Designing a minibinder against an SRPBCC family protein

The binder covers a broad surface of an SRPBCC family protein from Planctomycetota, formed by strands, helices and the loops between them. Methionines and phenylalanines make much of it oily, with charged side chains scattered among them.

The target sequence is: MAKFEFSTQINAPVDRVFEVFTDLRRATERIPAIKKLEVLTEGPIGKGTRFRETRVMFGKEATETMEFTEFQPGKRCAIGADSCGSRFETAFSFRPEGNGTFVEQITTCTPRTLMAKLMMPLGMLLAGPMKKAMRADLDALKHAAEAR

The 69-residue starting binder is: PPEYPGLTGFIFMAKLLFFPVFKFLIYLAKKGIYKDLMTFMAEEMLKLADDPEMKKEMLKIYKKYKKDN

The predicted pose of the binder on its target:
């Protein structure tokens, strides 16, 4: 299992931060990299909501189907997906801190097949660049939450 | 580059290794370096590929390798 941990302090109220991180219906308005997002389940966004997200990355479309596996407004959410013989999950924890919000992110990749397990050591060699890119993404969300 | 730490961005970045590793396995197999093992591993990766466009390109490479070897 590969595990990546990040944290940041965001100068916005916890309810605002949680909304920015989880509002699937406005994601394309807020995140230019997201070309399309389709909510596949009926009802309000919450635990069990499945969605399909398409991004354009380096000139190519990347599409993933994901599900909220945890959804506790103002406190915690988690998203999971299966891809290429592995289980991918990311979880966000939110707590008020001073006049803002402390956010902790834990992202994991759990290999399930023999081939995915064999690739894990190679993936870990790229962990540094991967952590840097994910930190930059978290910082972008921080900026978005603080701006509005 | 992704603008927030969405799982889509993480999965995309993790998958960036998939196609180069597959190509490297086929390259080693073509050179005869652990040919049977490298071929087997490449075939297992092909089974795991769930992106239609990536799988199409991997199949093209694999079929040419098998035809020539």
């Amino acid at each position: 299992m590969a595990k990546f941990e990040f944290s940041t302090q965001i100068n916005a109220p916890v309810d605002r931060v949680f909304e920015v991180f989880t509002d699937l219906r406005r994601a394309t308005e807020r995140i230019p990299a997201i070309k399309k997002l389709e909510v596949l389940t009926e009802g309000p966004i919450g635990k069990g909501t499945r969605f399909r997200e398409t991004r354009v990355m380096f000139g190519k479309e990347a599409t993933e189907t994901m599900e909220f596996t945890e959804f506790q407004p103002g406190k915690r959410c988690a998203i999971g997906a299966d891809s290429c013989g592995s289980r991918f999950e990311t979880a966000f924890s939110f707590r008020p801190e001073g006049n803002g919000t402390f956010v902790e992110q834990i992202t994991t990749c759990t290999p399930r097949t023999l081939m995915a397990k064999l690739m894990m050591p190679l993936g870990m060699l790229l962990a540094g660049p991967m952590k840097k890119a994910m930190r930059a993404d978290l910082d972008a969300l921080k900026h978005a939450a603080e701006a509005r | 580059p992704p603008e927030y730490p969405g799982l889509t961005g993480f999965i995309f970045m993790a998958k960036l290794l998939f196609f180069p590793v597959f190509k490297f396995l086929i390259y080693l197999a073509k050179k005869g370096i652990y040919k049977d093992l490298m071929t087997f591993m490449a075939e297992e990766m092909l089974k795991l590929a769930d992106d239609p466009e990536m799988k199409k390109e991997m199949l093209k490479i694999y079929k040419k390798y098998k035809k020539d070897n």

The binder's first helix lies against target residues including M66, F88 and M130, its second helix rests on target M115, and its N-terminal loop reaches target I31 and D137. Target residues are always marked as such, and all others are the binder's. However believable they seem, all the structures and binding effects here are computed, not measured. Each mutant is compared with the parent sequence, the best design so far.

1. What happens with F12I+E44V+D50R? Computed binding goes down. In the parent sequence, F12 lies against target M57, F58 and A62, E44 touches target M115, and D50 hydrogen-bonds to the backbone of target C84. The mutant cannot be placed reliably, so which substitution matters is unknown.

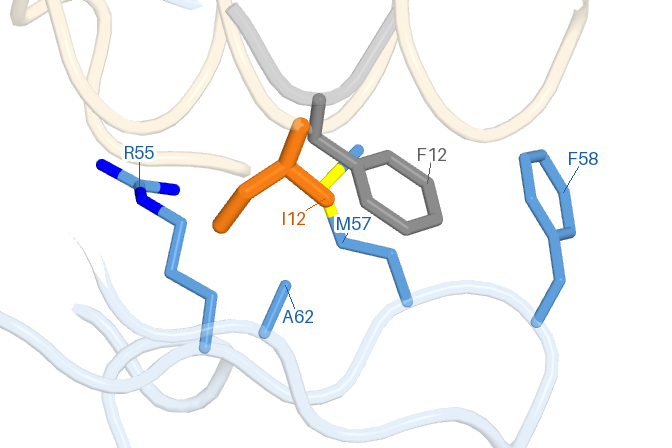
F12I is shown with the old side chain gray, the new one orange, and target R55, M57, F58 and A62 blue. The close-ups each come from a single predicted structure, whose polar contacts are dashed; the text goes by what most predictions agree on, which may be fewer bonds.

2. How does L7S fare? It comes out behind in the prediction. L7 nestles among target residues including M66, I79 and F88. The mutant's placement is uncertain, but small, polar serine probably cannot fill that oily space as leucine does.

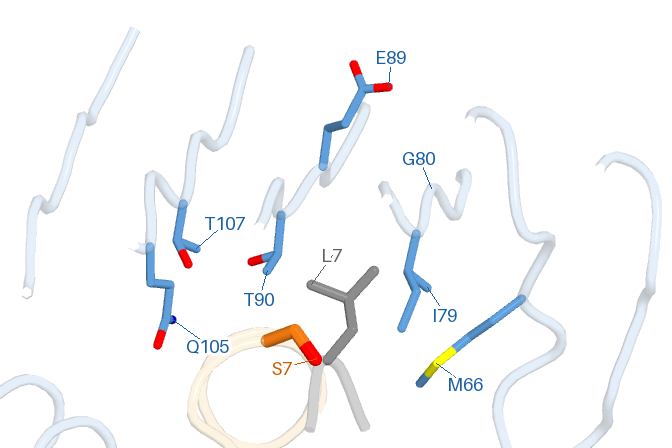
L7S is shown with target M66, I79, E89 and T90.

3. What does P1G+E3V+F10Y do? Computed binding holds about level, so the parent sequence stays. G1 and V3 only graze the target. Y10 takes much the same site as phenylalanine, among target F4, F88, T107, C109 and M130, which suggests that either ring fits.

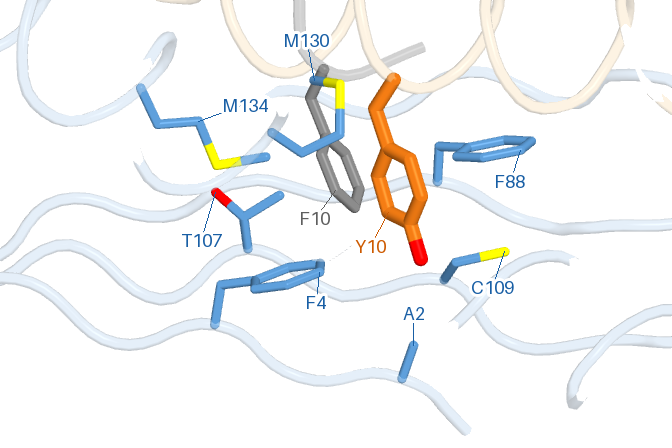
F10Y is shown among target F4, F88, T107, C109, M130 and M134.

4. What should we expect from G6S? The prediction is roughly a tie, and glycine stays. Serine adds hydrogen bonds to target E53, R55 and D137, while V21 and E44 lose contacts. Polar groups must give up water to pair with each other, which may cancel the gain.

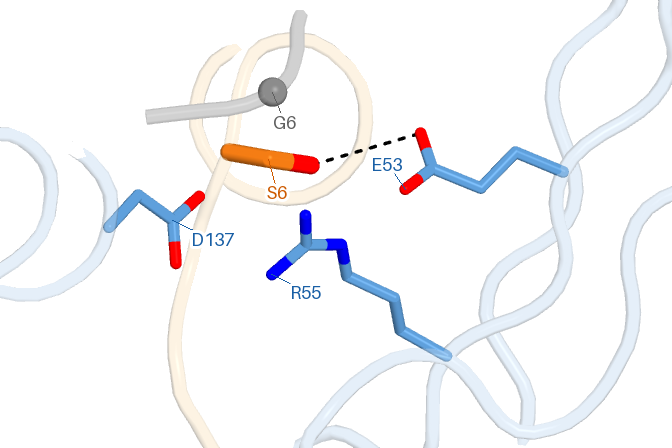
G6S is shown beside target E53, R55 and D137.

5. Where does P1V+F12V+E44T lead? Computed binding goes down sharply, and no dependable bound structure emerges. Like mutant 1, this one shrinks F12 and puts a beta-branched residue, which helices tend to disfavor, at position 44. Lost aromatic packing against target F58 is a plausible cause, though never tested alone.

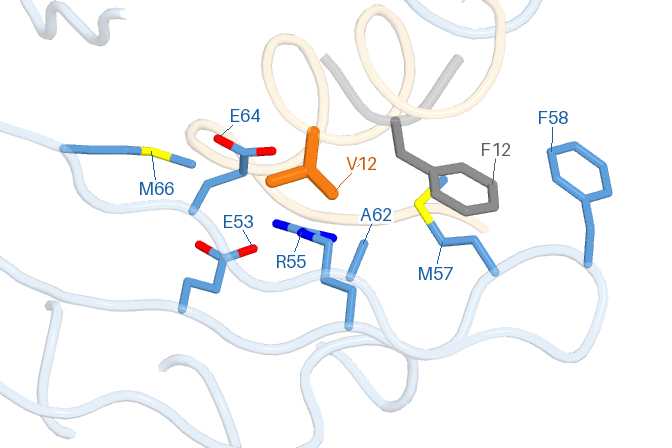
F12V is shown near target M57, F58 and A62.

6. How about Y4A+L7I+L16V? This mutant comes out behind in the prediction. Alanine removes the ring that meets target I31 and L141, isoleucine reshapes the well-packed position 7, and L16 has no consistent contact to lose. Without a trustworthy model of the complex, the cause stays open.

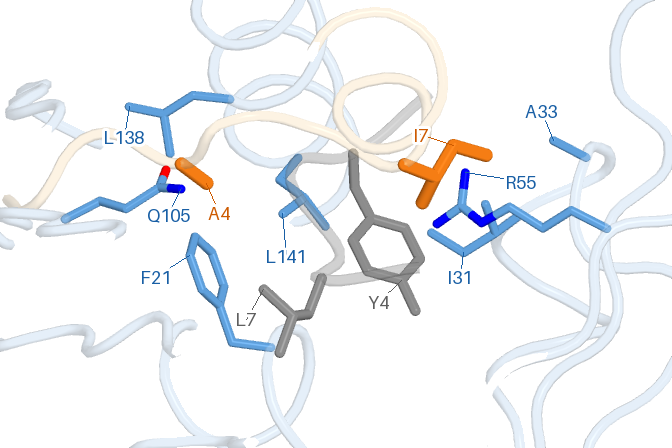
L7I and Y4A are laid onto the earlier design's pose, with target F21, I31, R55 and L141.

7. What comes of E3V+F10Y+A14W? The modelled interface improves, and this becomes the parent sequence. Where A14 touches only target F88, tryptophan also reaches target S86, A116, M119 and M120 and hydrogen-bonds to the backbone of target C84. Its large ring and NH suit an oily hollow with a polar rim. The other two substitutions change little in mutant 3, which points to A14W, although P1G clouds that comparison.

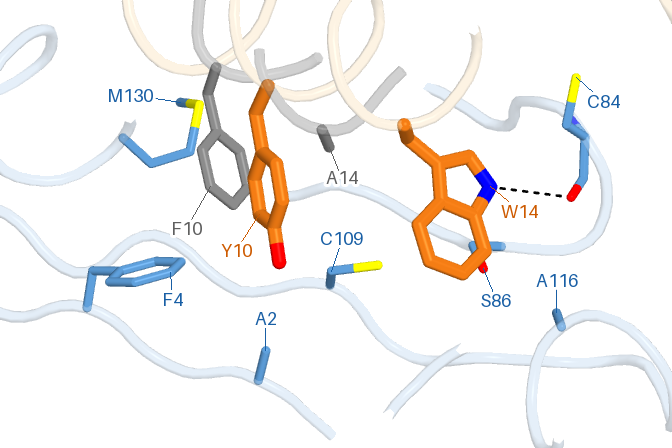
F10Y and A14W are shown with target F4, C84, S86, C109, A116 and M130.

8. Does V3M make a difference? Computed binding hardly moves, and V3 stays. Methionine reaches target F58 where valine has no lasting partner, but a contact from a probably mobile loop may be worth little.

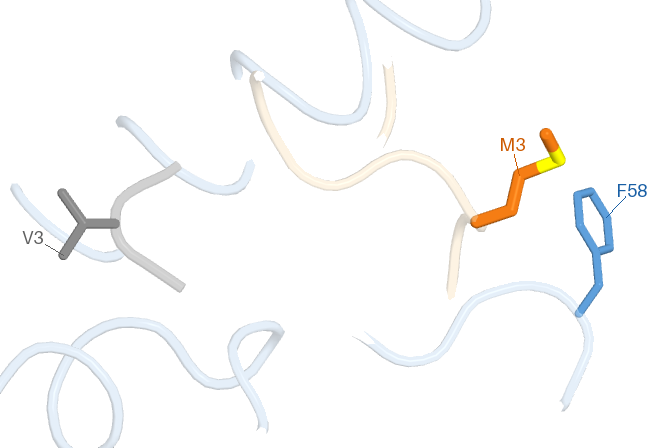
V3M is shown by target F58, with the old binder laid onto the new pose.

9. How does P1G+D50N+Y65F compare? It comes out ahead in the prediction, and all three substitutions carry forward. N50 keeps the hydrogen bond to the backbone of target C84 and adds one to that of target D82, perhaps because an amide can donate as well as accept. G1 merely brushes the target and F65 makes no stable contact, but no substitution can be credited alone.

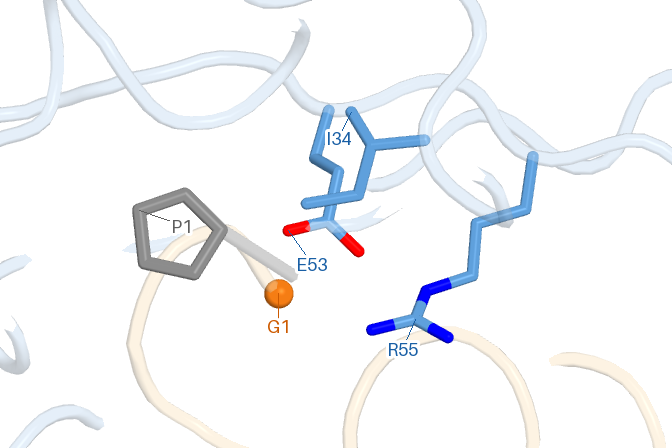
P1G is shown near target I34, E53 and R55, with the old binder laid onto the new pose.

10. What follows from F40K? The modelled interface is about as good as before, and F40 stays. Neither side chain steadily engages the target, which probably explains why so large a chemical change matters so little.

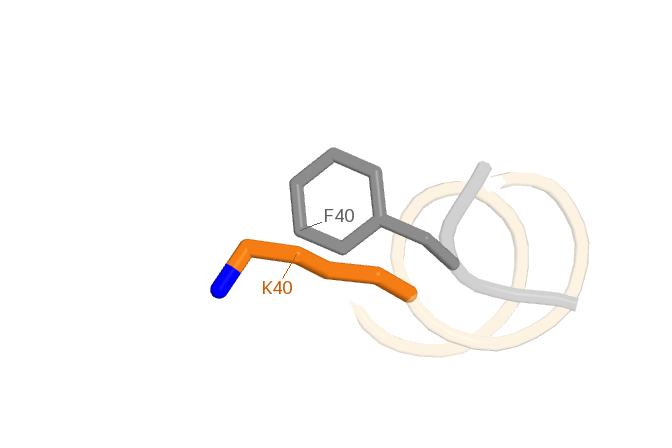
F40K is shown with no target residue close enough to draw.

11. What is the effect of Y4V+G9F+W14V? The modelled interface deteriorates badly. V4 trades target T90 for target M66, and F9 gains packing around target M57 and M130. V14, however, keeps only target F88 of tryptophan's partners, and N50 loses its bond to target C84. Emptying the tryptophan's hollow is a likely contributor, though not an isolated one.

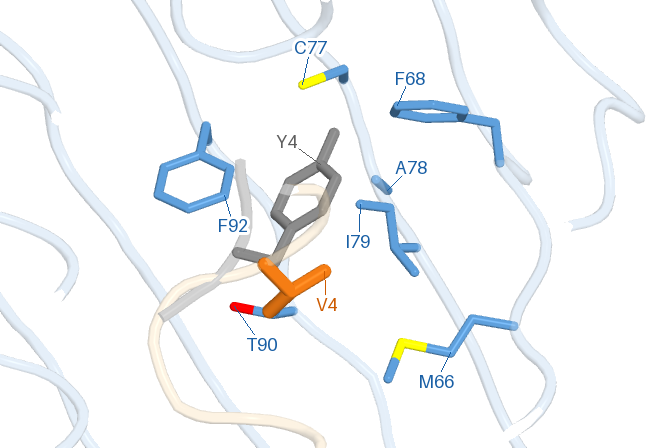
Y4V is shown with target M66, I79, T90 and F92.

12. And Y4F+L7I+M13I? Computed binding goes down steeply. Position 4 moves from target I79 and T90 to target F92, I7 retains leucine's partners, and position 13 lets go of target F58. These modest shifts hardly explain the size of the drop, though two new beta-branched residues may strain the first helix.

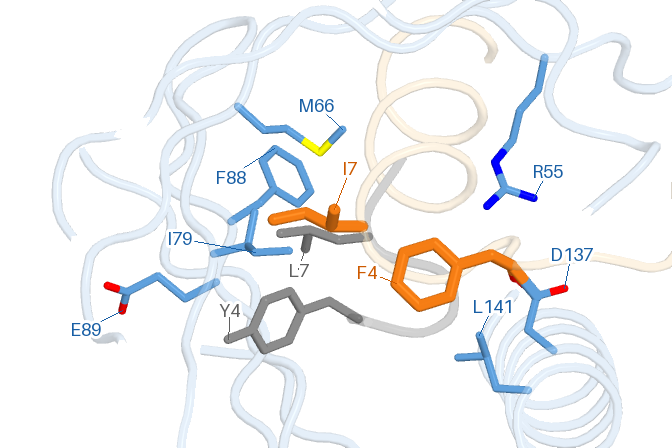
Y4F and L7I are shown with target M66, I79, F88 and E89, the old binder laid onto the new pose.

13. What does one added hydroxyl, F18Y, do? The mutant comes out far behind in the prediction. The ring still meets target C84 and M119, but neighboring W14 changes partners, losing target S86, target A116 and its hydrogen bond to target C84. The hydroxyl seems to act indirectly, by unseating the tryptophan.

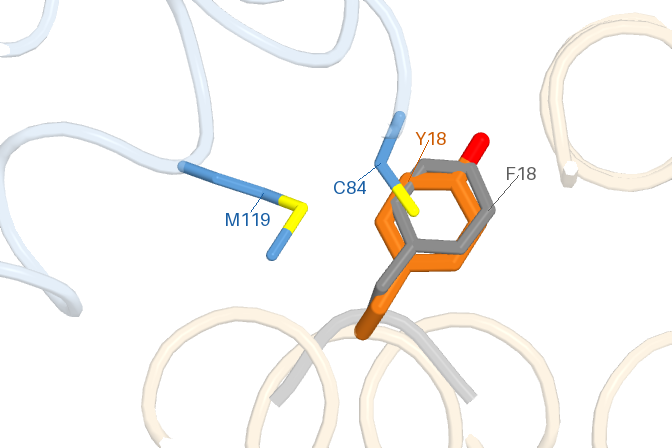
F18Y is shown beside target C84 and M119.

14. How does P20A turn out? Computed binding goes up, and A20 joins the parent sequence. Neither residue has a regular target partner, so contacts do not explain the gain. Proline interrupts a helix's backbone hydrogen bonds, and alanine may steady the first helix.

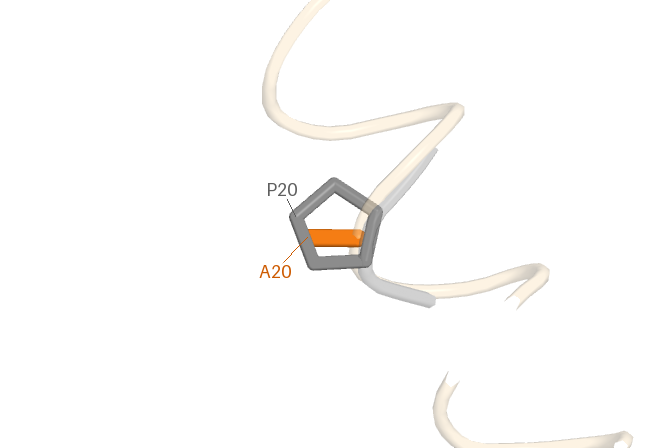
P20A is shown with no target residue within drawing distance.

15. What about Y4K+G6V+F18Y? The modelled interface deteriorates. Y4 now lies against target L24, L37 and F51, and lysine keeps only the first of these, while V6 adds packing on target M134 and D137. F18Y is already unfavorable alone, and a charge near that oily patch may also cost something.

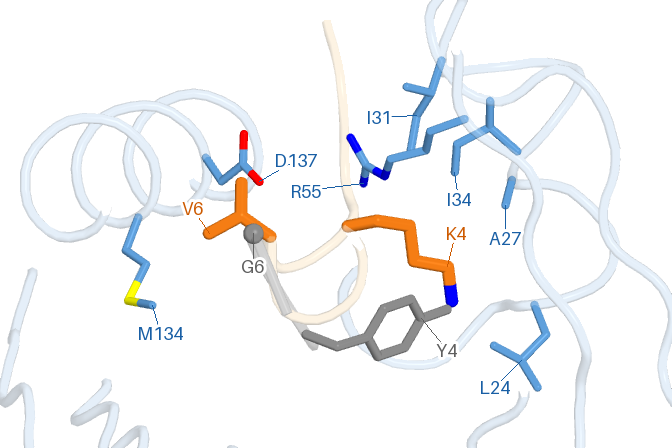
Y4K and G6V are shown with target L24, R55, M134 and D137, the old binder laid onto the new pose.

16. How does G6S behave in this parent sequence? Computed binding is essentially unchanged, and glycine stays. The backbone hydrogen bond to target D137 gives way to glancing contact with target R55 and D137. Serine thus ties with or without hydrogen bonds, suggesting that they count for little here.

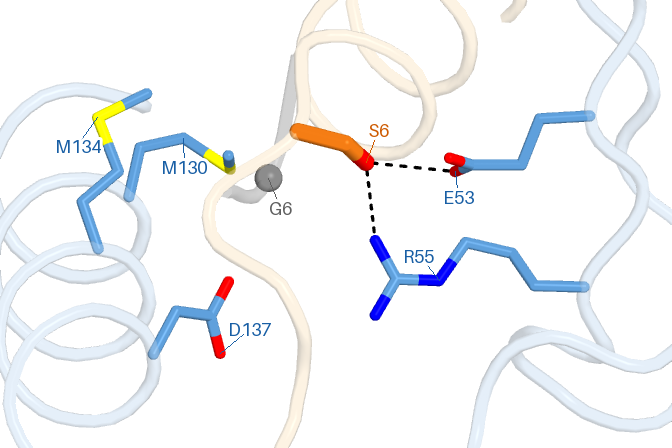
G6S is shown with target E53, R55, M130, M134 and D137.

17. What does Y10R+I11Y+L48M bring? Computed binding goes down a long way, and the binder shifts. R10 forms a salt bridge with target D137 and a hydrogen bond with target T90, but abandons most of tyrosine's packing, including target F4 and F88. The bulkier Y11 adds target M66 and A81, while M48 keeps leucine's partners. The vacated aromatic site and crowding at position 11 are both possible causes.

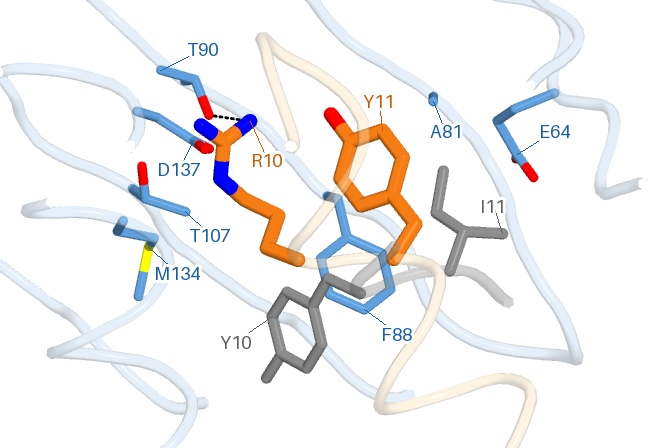
Y10R and I11Y are shown with target E64, A81, F88, T90 and D137.

18. Where does G1D+Y4Q+F18S land? It comes out behind in the prediction. D1 finds no settled partner, Q4 leaves target L24, L37 and F51 for target A33, R55 and A136, and S18 still touches target C84 and M119. Replacing two rings with polar groups probably buries less oily surface, though the effects cannot be separated.

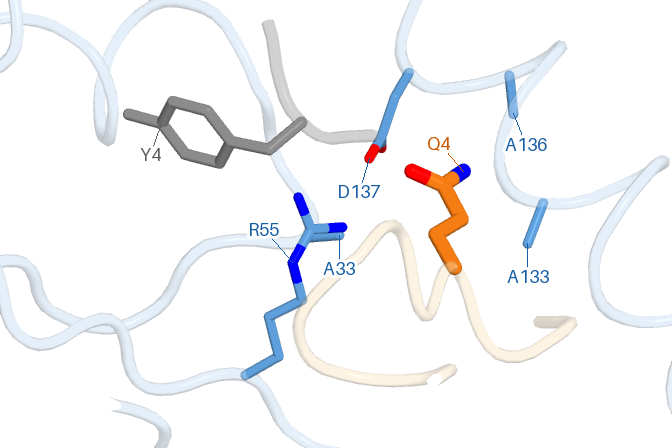
Y4Q is shown with target A33, R55 and A136, the old binder laid onto the new pose.

The best design overall is mutant 14, which carries P1G+E3V+F10Y+A14W+P20A+D50N+Y65F. It comes out far ahead of the start in the prediction, and its interface is modelled with confidence.

Its sequence is: GPVYPGLTGYIFMWKLLFFAVFKFLIYLAKKGIYKDLMTFMAEEMLKLANDPEMKKEMLKIYKKFKKDN

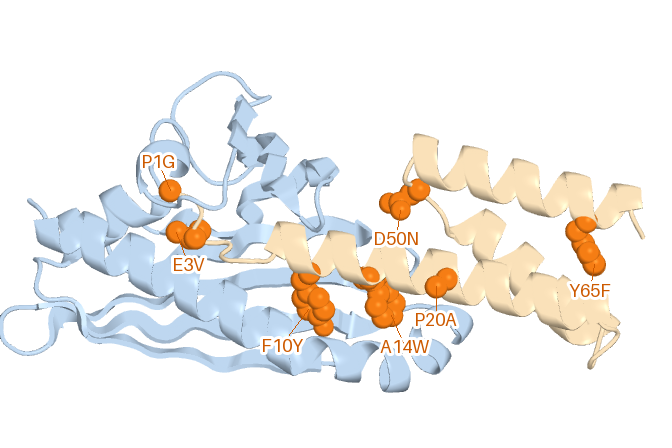
The final complex shows the target pale blue, the binder pale orange, and side chains that differ from the start as orange spheres.

What, then, does this target want? The predictions favor a first helix free of internal proline, with a large hydrophobic face. That face has leucine at 7 against target M66 and I79, phenylalanine or tyrosine at 10 by target F4 and F88, and tryptophan at 14, reaching target M119 and M120 while bonding to the backbone of target C84. Phenylalanine at 18 appears to keep that tryptophan seated. I11, F12 and M13 complete the face, and Y4 finds oily partners in several poses, though these positions are only varied in combination.

Around this core, the favored design pairs T8 with target E53, K15 with target E64 and N50 with the backbone of target D82 and C84, while M41, M45 and L48 cover target M115. The substitutions tried alone at 3, 6 and 40 make little difference. The predictions disfavor serine at 7 and tyrosine at 18, as well as combinations that remove the rings at 4, 12 or 14 or put a charge at 10, even when new contacts appear elsewhere.